# Designing a minibinder against a thioredoxin-like protein

The target was a thioredoxin-like fold domain-containing protein from Alphaproteobacteria.

Target sequence: MAAKRTIEIFSTGCDVCAELVAQVRQAACDSCEVSVHAMQDADVAARAKALSIRALPAVVIDGTLADCCTGRGVDLAVLRNLGLGRA

Starting binder: SLSPKLQALVDKIMRDQAKSFMILIEKVFGYDEISDDEYDDVATDYAIDIASHYVKSDDEIDAVADELARRFRALR

Modelled complex:
Amino acid sequence: MAAKRTIEIFSTGCDVCAELVAQVRQAACDSCEVSVHAMQDADVAARAKALSIRALPAVVIDGTLADCCTGRGVDLAVLRNLGLGRA
Amino acid sequence: SLSPKLQALVDKIMRDQAKSFMILIEKVFGYDEISDDEYDDVATDYAIDIASHYVKSDDEIDAVADELARRFRALR
């Protein structure tokens, strides 16, 4: 059983969110599972709160929130360092 | 003050982001539960994050984020 990298994107459907989703899907390899979570859903909002998300869009890779502690926006270089596009 | 180009950019960003910011406040923090200090901090962090998607130099990020943060704070 090969481990798949789980990539979760928390989104409101704004233009910034849509562009990020497109960029992440383009960078993701076949072993990456990309899920887009709509913040309007209560279950999604509860998970975002548990992860201490303070900005949107937000990316979680294998359960770890990317870029949550720096205050800078989500960046593909940061995501690649966390494993986006690596098998 | 911002150049006319950057002011137009701020206006565009606010049209896209005002609702998204308020969704974050309502869903993650609770609009009535969040303190004024934390609201302002989140508005600042959010503004920096969003500005960085549109402009790349530190000076432009700071200028755009300062105005965006002011706009987000005014939504309270």

Every structure and outcome here is a model's prediction of the interface, not a laboratory finding.

## Helix 2 and the contacts around target V16

Step 1 applied D41Y+Y54L to the starting binder, the first incumbent (the best design so far). In helix 2, D41 grazed target R54, and Y54 lay against target V16. The pair came out behind in the prediction. The binder shifted, L54 met target R72 instead, and binder D16 lost its hold on target C14 and D15. Losing the ring beside V16 may have unsettled the pose.

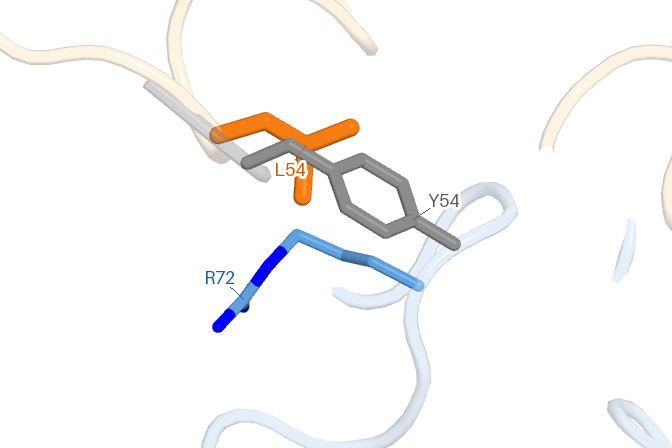
Y54L near target R72, with the old binder laid onto the new pose (old side chain gray, new orange, target residues blue). Dashes in these pictures mark polar contacts in a single prediction; some don't hold up in repeat predictions, and the text doesn't count them.

Step 2 revisited those contacts with D41V+Y54F. This was predicted to be harmless, but the incumbent stayed. V41 still grazed target R54 and F54 kept target V16, suggesting that the tyrosine hydroxyl was dispensable.

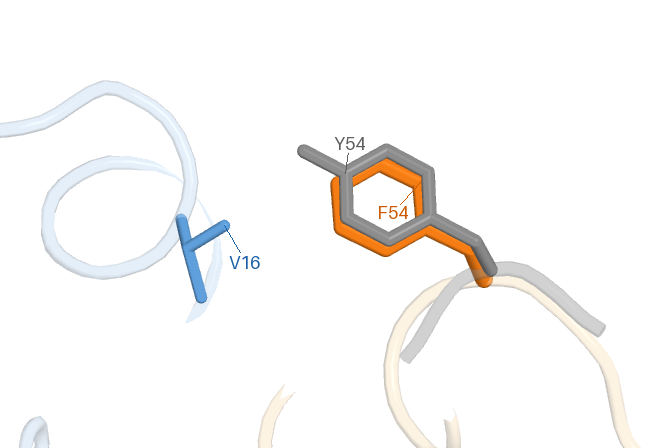
Y54F beside target V16.

Step 3 combined D16E+H53M. In helix 1, D16 touched target C14 and D15 and hydrogen-bonded to the D15 backbone, while H53 rested on target V16. The edits were predicted to destabilize the complex and were dropped. M53 added target P57 and V74, but E16 retained only its proximity to the like-charged D15. The longer side chain probably fitted the backbone bond poorly.

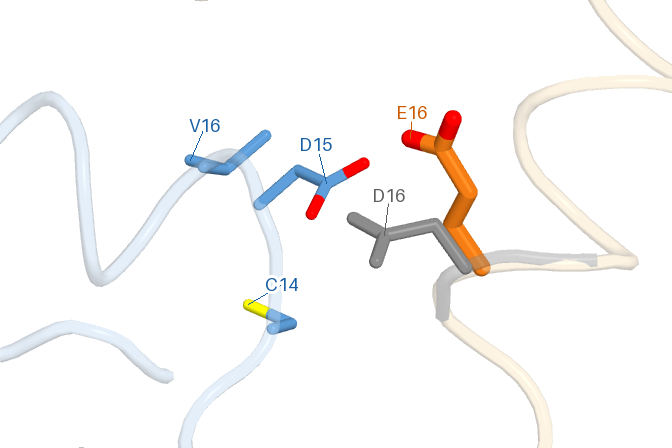
D16E with target C14, D15 and V16.

## Helices 1 and 2 across the target's face

Step 4 introduced K27M+D49N. K27 touched target A45. D49 touched target A55 and G73, hydrogen-bonded to the G73 backbone, and sat near target D67. The pair came out ahead in the prediction and became the incumbent. M27 added target Q40, and N49 bonded to the backbone of target L56 instead. Better nonpolar packing and relief of the repulsion with D67 were both plausible causes.

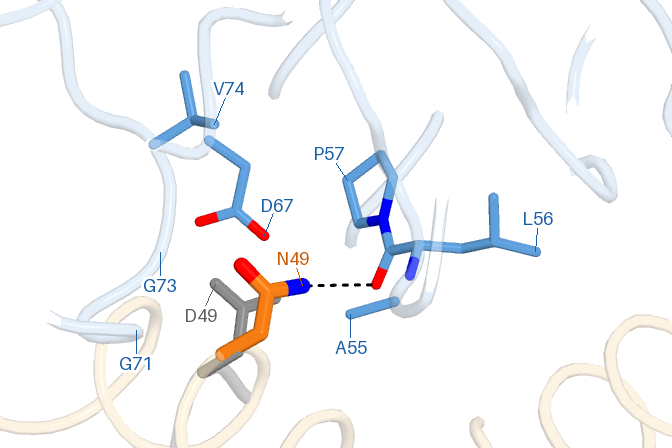
D49N among target A55, L56, P57, D67, G71, G73 and V74.

Step 5 tried I23H+V28D in helix 1, where I23 lay against target T12 and Q40, and V28 against target K49. Predicted to be severely harmful, the pair was discarded. The model could not place the binder reliably. Both positions may have needed nonpolar packing, even beside a lysine, whose stem is a hydrocarbon.

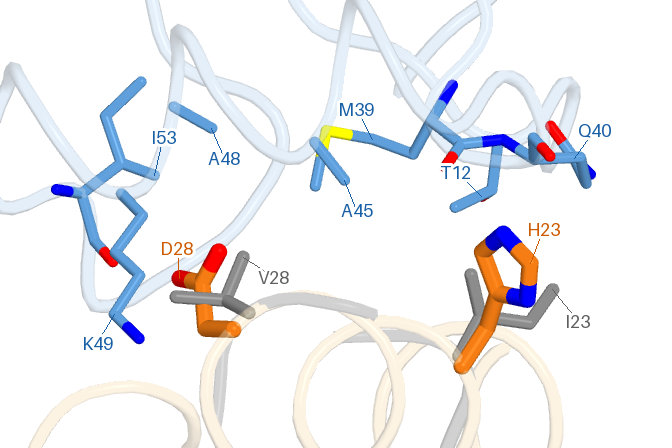
V28D+I23H laid onto the earlier design's pose, with target T12, M39, Q40, A45, A48, K49 and I53.

In step 6, Q17F+D58Y replaced residues at the margins: Q17 brushed target C14 and V16, and D58, in helix 3, brushed target R72. The variant fell far behind in the prediction and was set aside. F17 reached target V16, T70 and G71, Y58 found no lasting partner, and binder D16 lost target D15. The new ring may have pried that neighbor away.

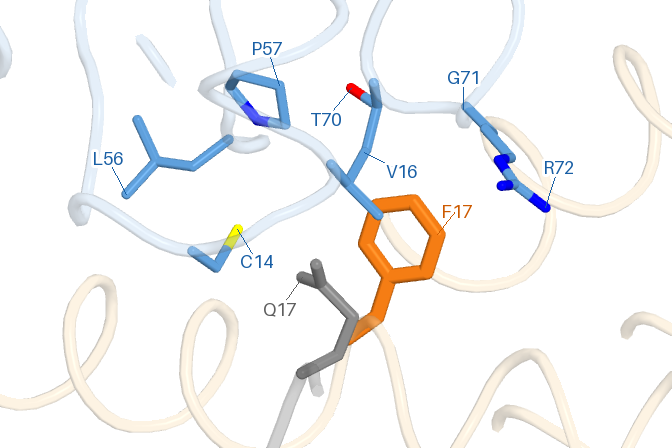
Q17F with target C14, V16, L56, P57, T70, G71 and R72.

Step 7 made I23P+L24I. I23 touched target T12 and Q40, and L24 touched target R54 and L56. The edits were predicted to destabilize the complex greatly and were not kept. P23 lost contact, I24 met target T12 and L56, and the salt bridges from binder E38 and D45 to target R54 vanished. Proline lacks the backbone NH that a helix uses, so it may have distorted helix 1.

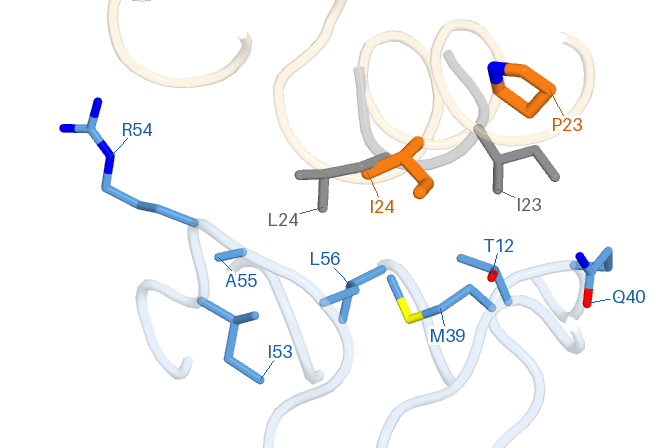
L24I+I23P with target T12, M39, Q40, I53, R54, A55 and L56.

Step 8 paired D16P+L24R, changing the residue bonded to the target's D15 backbone and the leucine against target R54 and L56. The incumbent stood, as this was predicted to be very harmful. No trustworthy binding arrangement emerged. Another helical proline, or a positive charge in a largely nonpolar patch beside R54, could have been responsible.

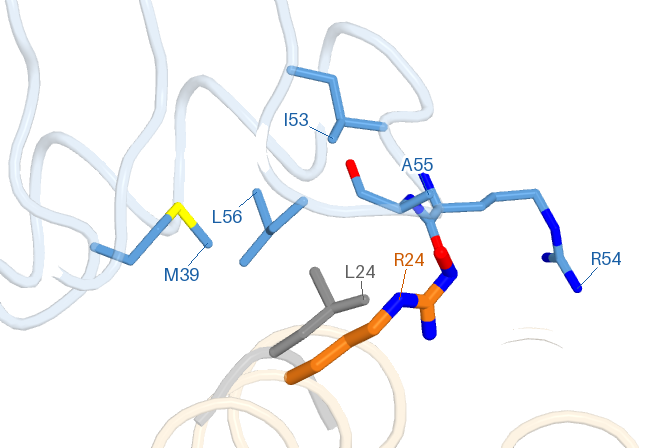
L24R with target M39, I53, R54, A55 and L56.

Step 9 tested D16N+F29I. D16 still bonded to target D15, and F29 skimmed target I53 and R54. The pair came out behind in the prediction and was dropped. N16 only grazed target C14 and D15, and I29 settled on target R54, while binder D45 lost its salt bridge and binder Y46 lost target A55 and L56. Any relief from removing the charge beside D15 was apparently outweighed.

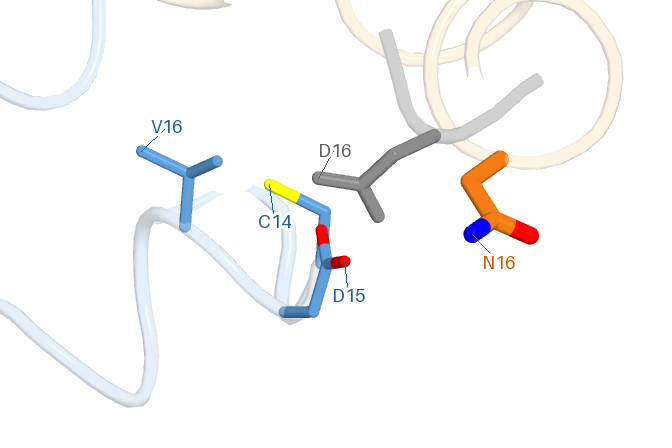
D16N beside target C14, D15 and V16.

Step 10 brought I23L+M27L. I23 contacted target T12 and Q40, and M27 contacted target Q40 and A45. These edits were predicted to be harmful and went no further. L23 kept only Q40 and L27 only A45, suggesting that shape mattered as well as hydrophobicity.

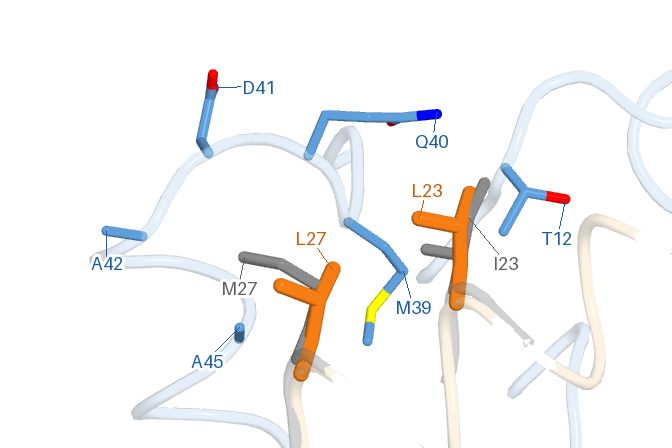
M27L+I23L with target T12, M39, Q40, D41, A42 and A45.

## The loops bearing target R54 and R72

Step 11 made N49M+D62N. N49 hydrogen-bonded to the target's L56 backbone, and D62, in helix 3, formed a salt bridge with target R72. The pair was predicted to destabilize the complex, leaving the incumbent in place. M49 lay against target A55, L56, P57 and G73 but could not make the side-chain hydrogen bond, and N62 disengaged. The extra packing seemingly did not repay the polar losses.

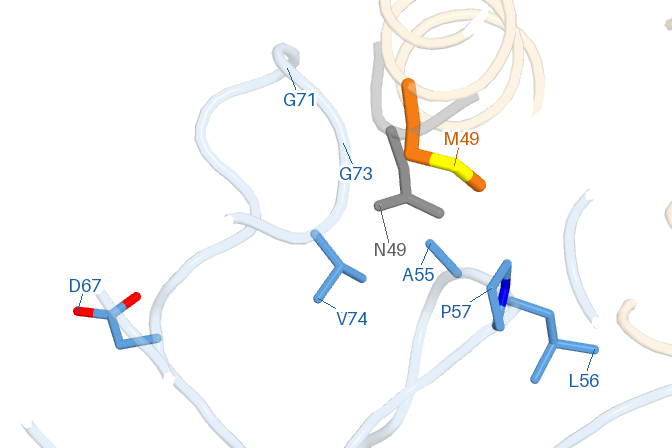
N49M among target A55, L56, P57, D67, G71, G73 and V74.

In step 12, E38D+D62E changed the lengths of acids paired with target R54 and R72, respectively. The prediction was essentially level, and neither edit was adopted. Both salt bridges disappeared, but binder D58 formed one with R72 and binder D45 still held R54, which may have compensated.

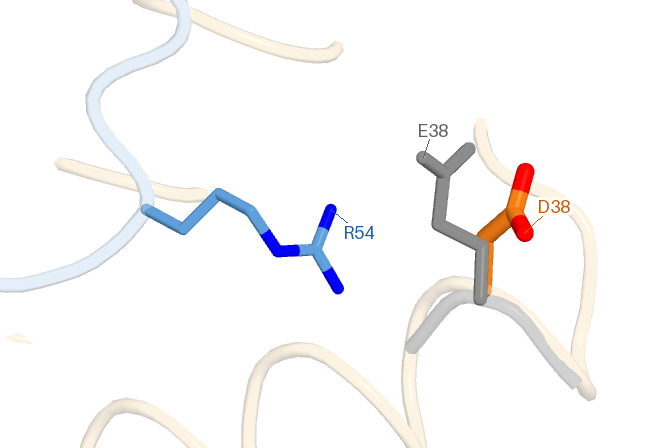
E38D near target R54.

Step 13 combined L24F+Y54F, at the leucine touching target R54 and L56 and the tyrosine touching target V16. Predicted to stabilize the complex, this variant became the incumbent. F24 spread across target M39, I53, R54, A55 and L56, while F54 kept V16. Binder D16 and N49 gained hydrogen bonds to the backbones of target V16 and P57, respectively. Since Y54F had been part of a neutral pair in step 2, the broader packing of F24 was the likelier cause, though it was never tested alone.

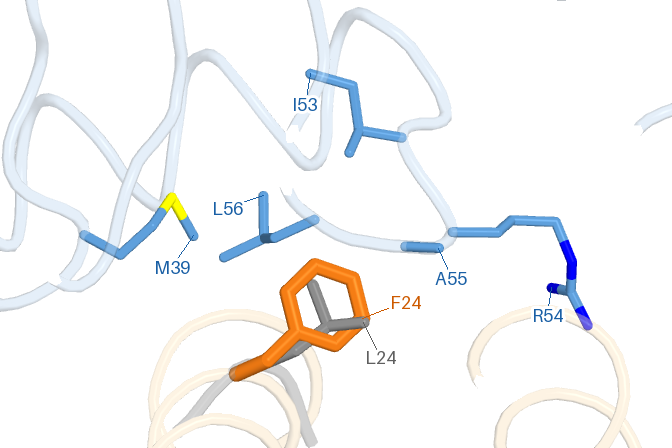
L24F against target M39, I53, R54, A55 and L56.

## The edges of the interface

Step 14 tried Y39F+I48T in helix 2. Y39 had no regular partner, while I48 leaned on target R72. The pair was predicted to be harmless and was not retained. F39 stayed clear, T48 merely brushed target G71, and binder I61 also lost R72. Packing on that arginine apparently mattered little.

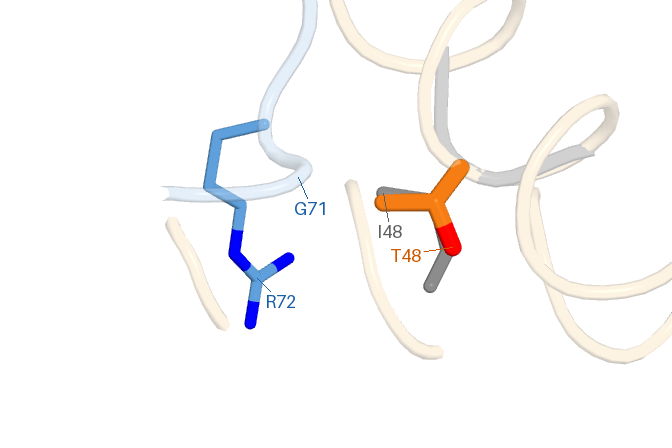
I48T near target G71 and R72.

Step 15 introduced K12R+E38D. Binder K12 made no lasting contact, and E38 paired with target R54. The variant tied with the incumbent in the prediction and did not replace it. Neither new residue engaged the target, again suggesting that this salt bridge was expendable.

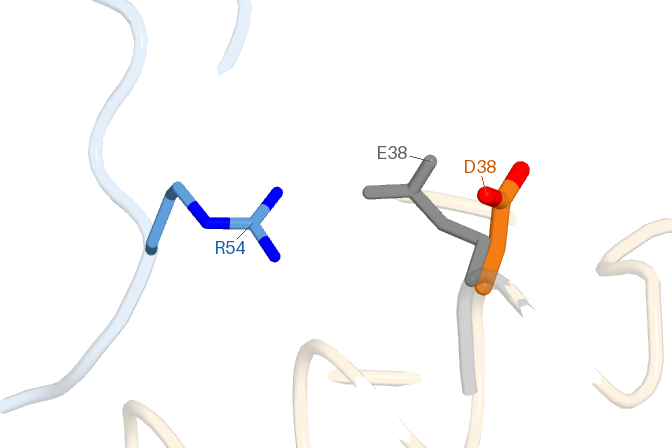
E38D with target R54.

Step 16 made K5R+Y39F at positions without consistent target contacts. The edits were predicted to be neutral, so the incumbent remained. Both new residues also stayed out of contact, as might be expected of conservative changes away from the interface.

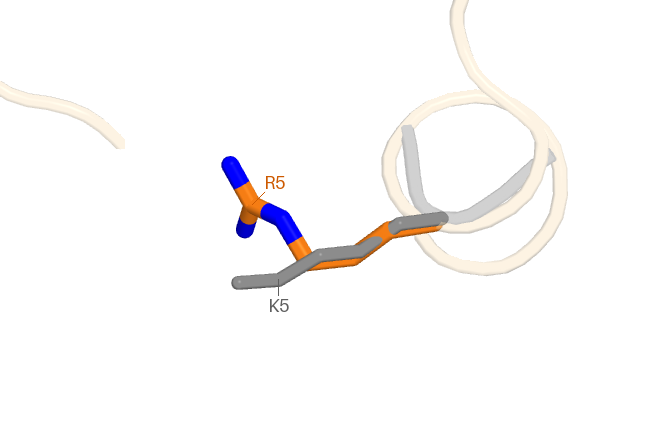
K5R, with no target residue close enough to draw.

## What the target wants from a binder

The best design came from step 13 and carried L24F+K27M+D49N+Y54F. It finished far ahead of the start in the prediction, with a confidently modelled interface.

Final binder: SLSPKLQALVDKIMRDQAKSFMIFIEMVFGYDEISDDEYDDVATDYAINIASHFVKSDDEIDAVADELARRFRALR

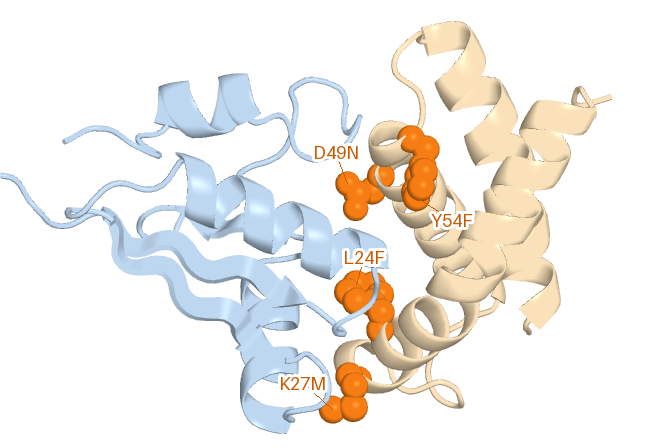
The final complex, with the target pale blue, the binder pale orange and side chains that differ from the start as orange spheres.

Because edits came in pairs, preferences at individual positions are inferences. In helix 1, the predictions favored phenylalanine at 24 over target M39 and I53–L56, isoleucine at 23 against target T12, methionine at 27 by target Q40, A42 and A45, and valine at 28 against target K49. In helix 2, they favored an aromatic ring at 54 against target V16.

Among polar contacts, they favored aspartate at 16, bonded to the backbone of target D15 and V16, and asparagine at 49, bonded to that of target L56 and P57. Binder S20 on target T12, D45 on target R54 and Y46 on target A55 and L56 also supported the modelled interface, but were never edited. Binder positions 5, 12, 38, 39 and 48 tolerated the changes tried.

The predictions argued against proline in helix 1, charges at 24 or 28, a bulky ring at 17, and giving up backbone hydrogen bonds for extra nonpolar contact.